The target is a tegument antigen from Echinostomatoidea, possibly a single domain of it: MEPFVEVFFAIDKDHSENITFEELQDYVTENQLDHNMIGRWKSLFDPDNTGTITLDKFCEVLGLKPAEARQMRVEIQKQQHAAGLGPDVIVLAEDMPFENEKDIVEKTKELKAKYKDNYDVIVKELRDYLELRWEKSWNVVITNDSFWMQISHAMGNSFHFRLDDLAFLIWLTPDFA

The starting binder is a 67-residue miniprotein: SPSLRRSPDGRHWLVSQAGLREVIYIFLRLFGAPSPERIEEIAALFADLPEPDVDAVKEAVIRLARQ

This is the structural model for those sequences.
Amino acid sequence: MEPFVEVFFAIDKDHSENITFEELQDYVTENQLDHNMIGRWKSLFDPDNTGTITLDKFCEVLGLKPAEARQMRVEIQKQQHAAGLGPDVIVLAEDMPFENEKDIVEKTKELKAKYKDNYDVIVKELRDYLELRWEKSWNVVITNDSFWMQISHAMGNSFHFRLDDLAFLIWLTPDFA
Amino acid sequence: SPSLRRSPDGRHWLVSQAGLREVIYIFLRLFGAPSPERIEEIAALFADLPEPDVDAVKEAVIRLARQ
């Protein structure tokens, strides 16, 4: 029943597991929905007039499992971040802040436009950029074919994505403490 | 419970014809007012699709609810 929980998290923008009346009104306005929806939702999901709609109550009324809904929240956040990187990017695997992913994608596009199919230059320039902007030692692989991969990386510093027909596999070597 | 599954690429939910009316009913509870007439009206829009996209069903429910 996970697709119905996506509605909850579309309204609960800060993912607090509580929909405020203001968030519900904003959602109704943004989507040009029937104003009567607000009253129906209050009757269904906040009959005690607490002023919020909880994830637990939403799931209870609809016959959904809250544990599954919480697992889905992580997936929704991943999909939202991937959409923010542009239509030409497919995220393959990530453990990295969105702002850094966006920076890397923009730089990768710049280098690809400048150097075209000179992949030896692109891979070197991208690694040099990463090590100028962040710490050492970064690793970069470009491939246009199937691969299987198992690596260790410094936490929060791994990003693997496809830009058109090329995969870019990027990670920071972990500290051995 | 509806006959829901993920699309092969993992990006969408799909519903079989067997589960379609339950999905419509739940979306009508959220976005409109459920009735047998509204359920059948929306189901007819998807009658020729073996596994309608759940997002398309949601949008059809929302469109009807604005009326």

The site is a mostly helical patch of the target, where P3, F4 and V7 lie near Y27, L33, M37, W41, F45 and F58. The binder lays its first helix across this greasy surface. Binder V23, I26 and F27 meet target F4, while L30 and F31 take the stretch around target V7, and the backbone at the end of the helix hydrogen bonds to target R40 and W41. The binder's N-terminal loop, first strand and third helix touch the edges.

All structures and changes in binding here come from prediction, with nothing measured at the bench. Each step is compared with the parent sequence, meaning the best design so far.

The first step combines F27R with L30Y and is computed to be strongly unfavorable. In the parent, binder F27 rests on target F4, and L30 sits among target V7, W41, F45 and F58. The variant cannot be placed reliably, so there are no new contacts to read. A charge against an aromatic ring and a bulky phenol in a leucine's place could each be costly.

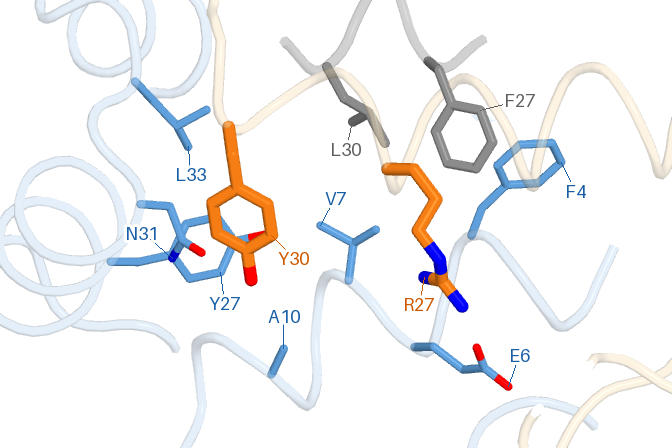
Binder swaps L30Y and F27R are laid onto the parent's pose near target F4, V7 and Y27, with old side chains gray, new ones orange and target residues blue. Throughout, dashed lines are the polar contacts of just the one model drawn; the text counts only contacts that most of the models share.

V23M, F31Y and R66M together are computed to be unfavorable. Binder V23 had touched target F4, F31 had lain against target V7, Y27, L33 and M37, and R66, on the third helix, had hydrogen bonded to the backbone of target N31 and Q32. Methionine cannot make those bonds, but with three swaps and an uncertain pose, the cause stays open.

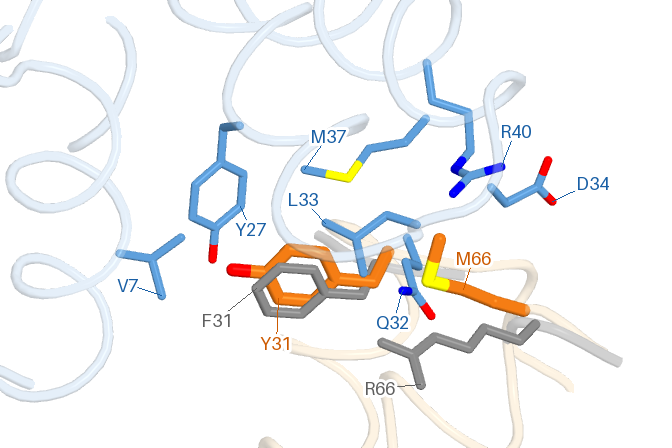
Binder F31Y and R66M are laid onto the parent's pose near target Y27, Q32, L33 and M37.

Next come L30E and A65K, a pair computed to be unfavorable. Binder A65 only grazes target D34, whereas L30 is surrounded by hydrophobic target side chains. No dependable pose emerges, though the likelier culprit is the glutamate, which would have to shed its water to sit among aromatic rings.

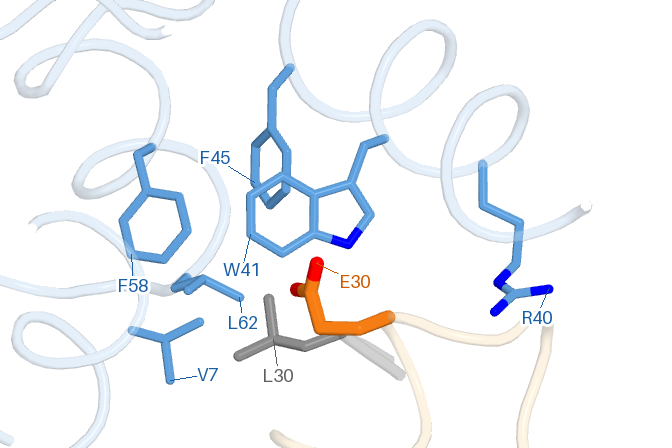
Binder L30E is laid onto the parent's pose near target V7, W41, F45 and F58.

With V23F, F27I and F31Y, the computed result is essentially neutral. The binder nevertheless moves to a different pose, in which none of the three new residues keeps steady contact with the target. Their predecessors covered target F4 and the patch around L33, so the contacts do not explain the tie. The parent sequence stays.

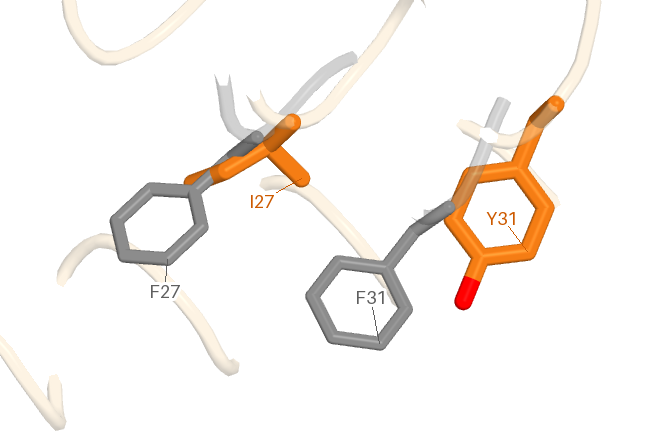
Binder F31Y and F27I are shown with the old binder laid onto the new pose, where no target residue is near enough to draw.

The pairing of V23L and V54A is computed to be unfavorable. Binder V23 leans on target F4, and V54 reaches from the third helix to target P3. The variant has no well-defined placement. Perhaps leucine crowds one contact or alanine falls short of the other, although both swaps look mild.

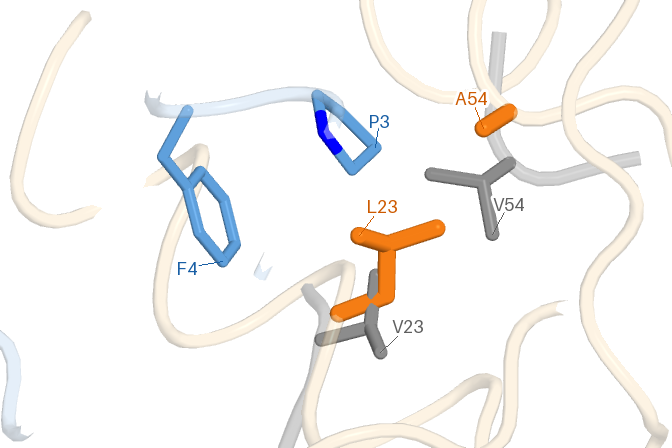
Binder V23L and V54A are shown with target P3 and F4.

I26L with R29L is computed to be favorable, and both swaps enter the parent sequence. Binder L26 keeps the contact with target F4. Where R29 only brushed target R40, L44, V61 and L62, the new leucine settles against L44. Elsewhere, binder E22 gains target M1, binder F31 loses target Y27, and binder D55 is no longer close to the like charge of target E6. Leucine plausibly suits this hydrophobic rim better than an arginine near another arginine, but neither swap is tested alone.

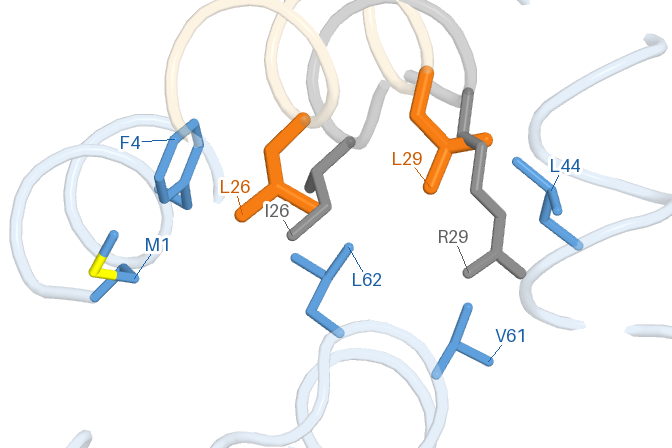
Binder I26L and R29L are shown with target F4, L44, V61 and L62.

For L29S, L30I and F31L, the computed effect is unfavorable. The pose changes, and binder residue 29 trades target L44 for M37. Binder I30 touches target F4, V7 and W41 but loses F45 and F58, while L31 shifts to target P3 and F4. The backbone hydrogen bonds to target W41 and R40 disappear. Staying hydrophobic at 30 and 31 is not enough here, which suggests that shape matters too.

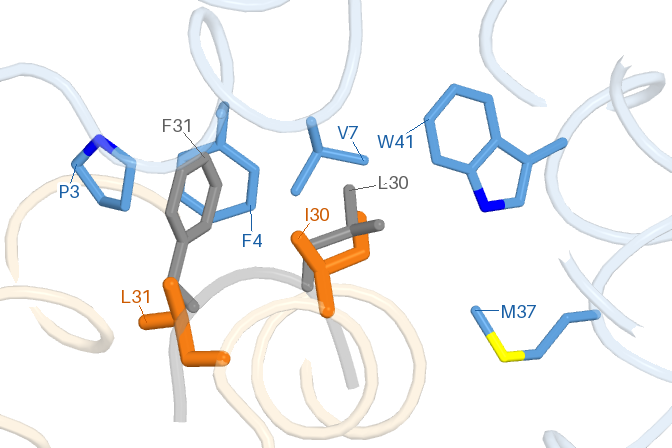
Binder L30I and F31L are shown near target F4, V7 and W41, with the old binder laid onto the new pose.

L29A and G32N make little computed difference, so neither is kept. The binder again sits differently, with A29 on target W41 instead of L44. Binder N32, in the loop after the first helix, touches target N31 and gives up the glycine's backbone bond to target R40. One set of contacts seems to substitute for another.

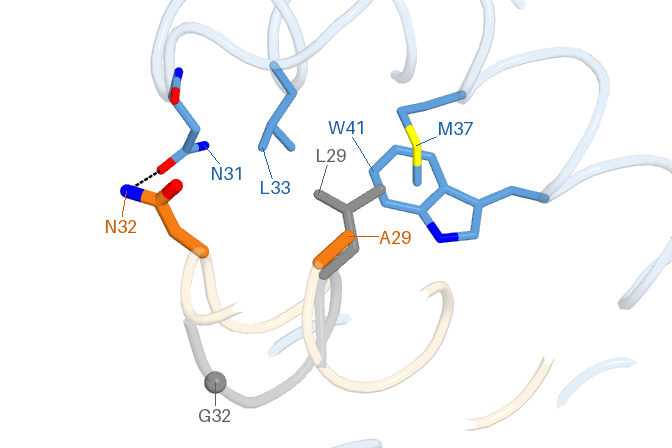
Binder L29A and G32N are shown near target N31 and W41, with the old binder laid onto the new pose.

The combination of E22L, V23L and L30P is computed to be very unfavorable. The original binder residues touched target M1, F4 and the aromatic cluster around W41, respectively, and the variant finds no trustworthy pose. Proline is the natural suspect, since it lacks the amide hydrogen a helix needs and removes the leucine's reach.

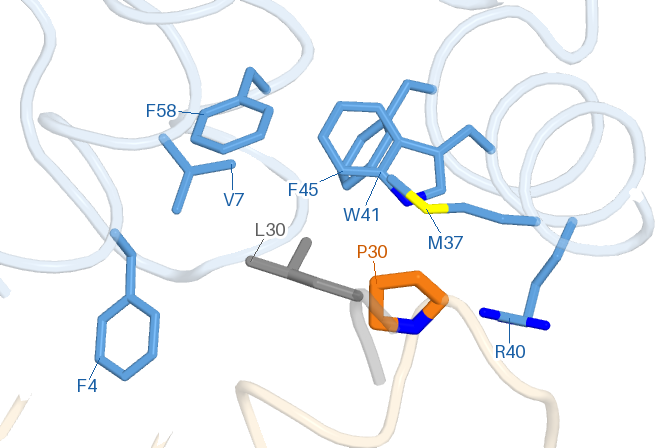
Binder L30P is laid onto the parent's pose near target V7, W41, F45 and F58.

A large unfavorable change is computed for R11F, L29Q and G32Y. Binder R11, in a loop, had only skimmed target P87 and I90. Glutamine puts a polar group where L29 met target L44, and tyrosine adds bulk where G32 offered its backbone to target R40. Any of these might contribute, and the placement is too uncertain to tell which.

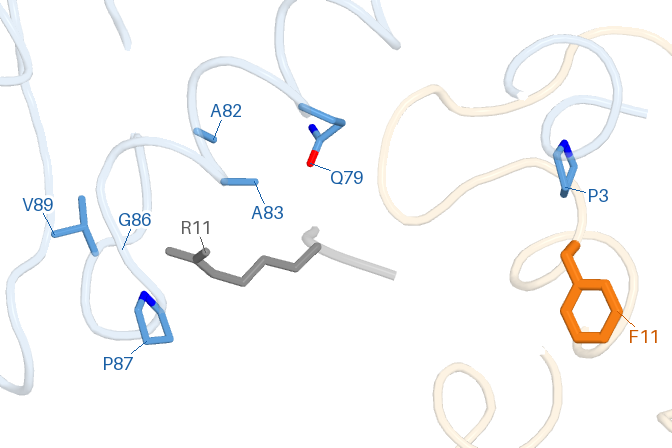
Binder R11F is laid onto the parent's pose near target Q79, P87 and V89.

S1D, W13N and L26M are computed to be unfavorable as a set. Binder D1, like the serine, hardly meets target M1, and M26 keeps target F4 while adding L62. The clearest loss is on the binder's strand, where W13 lay on target E2 and P3 and hydrogen bonded to E6, but N13 keeps only P3. Binder E22 also leaves target M1, and binder D55 again approaches target E6. Reduced cover and renewed repulsion could account for the result.

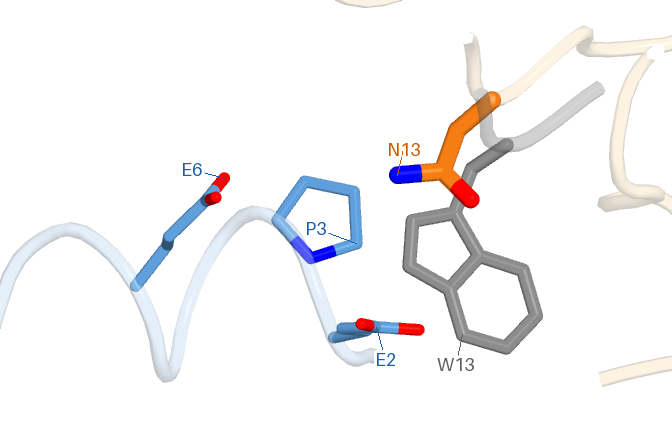
Binder W13N is shown with target E2, P3 and E6.

Together, S3D, F27W and F31Y are computed to be favorable, and all three are carried forward. Binder residue 3 has no lasting target contact before or after. W27 spreads across target P3, F4 and V7, where phenylalanine reached only F4. Binder Y31 retains target V7, L33 and M37 and the backbone bond to R40, and adds a hydrogen bond to target Y27. Binder R11 gains a bond to the backbone of target P87, while binder L4 loses target P3. The broader ring and added hydroxyl plausibly help, though F31Y brought no gain in its earlier combinations, so its value may depend on its neighbors.

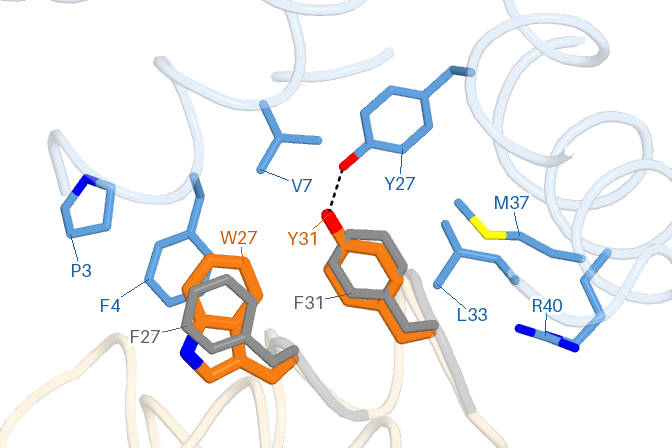
Binder F31Y and F27W are shown with target P3, F4, V7, Y27 and M37.

Combining L26P with L29G is computed to be markedly unfavorable. Binder L26 had covered target M1 and F4, and L29 had met target L44. The pose changes and neither replacement holds a steady contact. Proline and glycine both destabilize helices, so the loss may involve the binder's own structure as well as its packing.

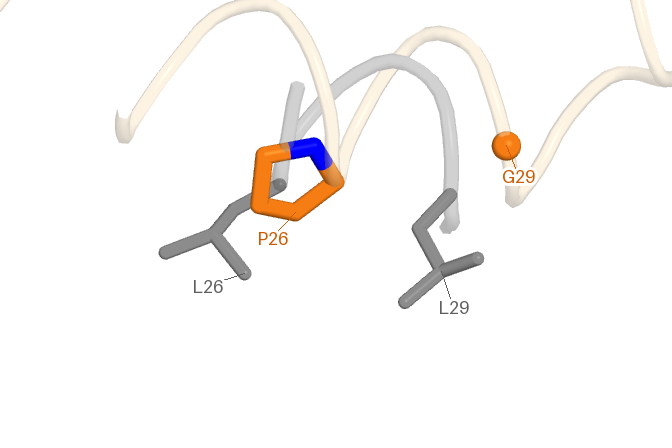
Binder L26P and L29G are shown with the old binder laid onto the new pose, with no target residue close enough to draw.

The swaps L4T, R11M and R66K are computed to be highly unfavorable. Binder L4 had rested on target M1, while R11 and R66 hydrogen bonded to the backbones of target P87 and Q32. Methionine cannot replace the bond at 11, and threonine offers less hydrophobic surface at 4, but without a reliable pose these remain guesses.

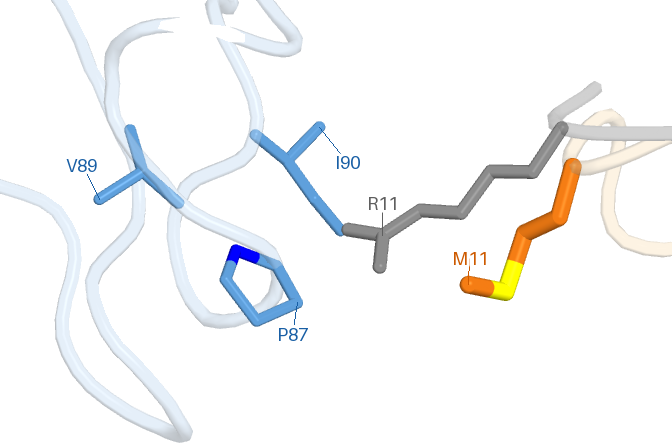
Binder R11M is laid onto the parent's pose near target P87, V89 and I90.

G19D with R66E is computed to be favorable, and both join the parent sequence. Binder residue 19, in the first helix, makes no steady target contact either way, and E66 merely brushes target Q32, losing the arginine's hydrogen bond. The gains are elsewhere: binder S1 and P2 settle on target M1, and binder L4 regains target P3. The swapped residues' own contacts do not explain the improvement, but the bond from R66 is evidently dispensable.

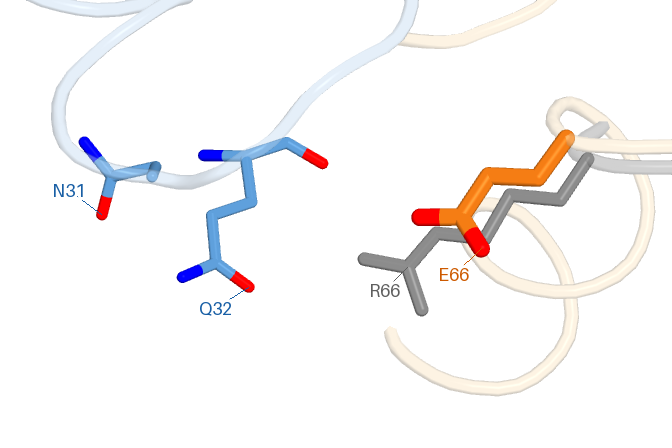
Binder R66E is shown with target N31 and Q32.

The best design overall carries S3D, G19D, I26L, F27W, R29L, F31Y and R66E. It is computed to be far more favorable than the start, with a confidently modelled interface: SPDLRRSPDGRHWLVSQADLREVIYLWLLLYGAPSPERIEEIAALFADLPEPDVDAVKEAVIRLAEQ

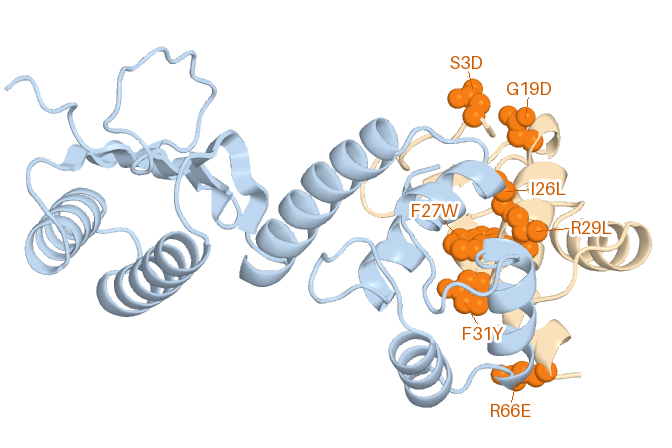
The final complex is shown with the target pale blue, the binder pale orange and the side chains changed from the start as orange spheres.

For this target, the predictions favor an intact binder helix with a hydrophobic face, though every swap was judged in combination. Leucine at binder 30 is the apparent anchor, touching target F4, V7, W41, F45 and F58, and every variant replacing it fares worse. Around it, the favored residues are valine at 23 and leucine at 26 against target F4, tryptophan at 27 across target P3, F4 and V7, and leucine at 29 on target L44. Tyrosine at 31 combines hydrophobic packing with a hydrogen bond to target Y27, and glycine at 32 presents its backbone to target R40.

At the edges, the predictions favor keeping binder W13, L4 and V54 against target P3, and I62 against target L33, while position 66 needs no positive charge. They weigh against charged side chains at binder 27 or 30, proline or glycine on the contacting face of the helix, and smaller replacements for the residues that cover the target's N-terminus.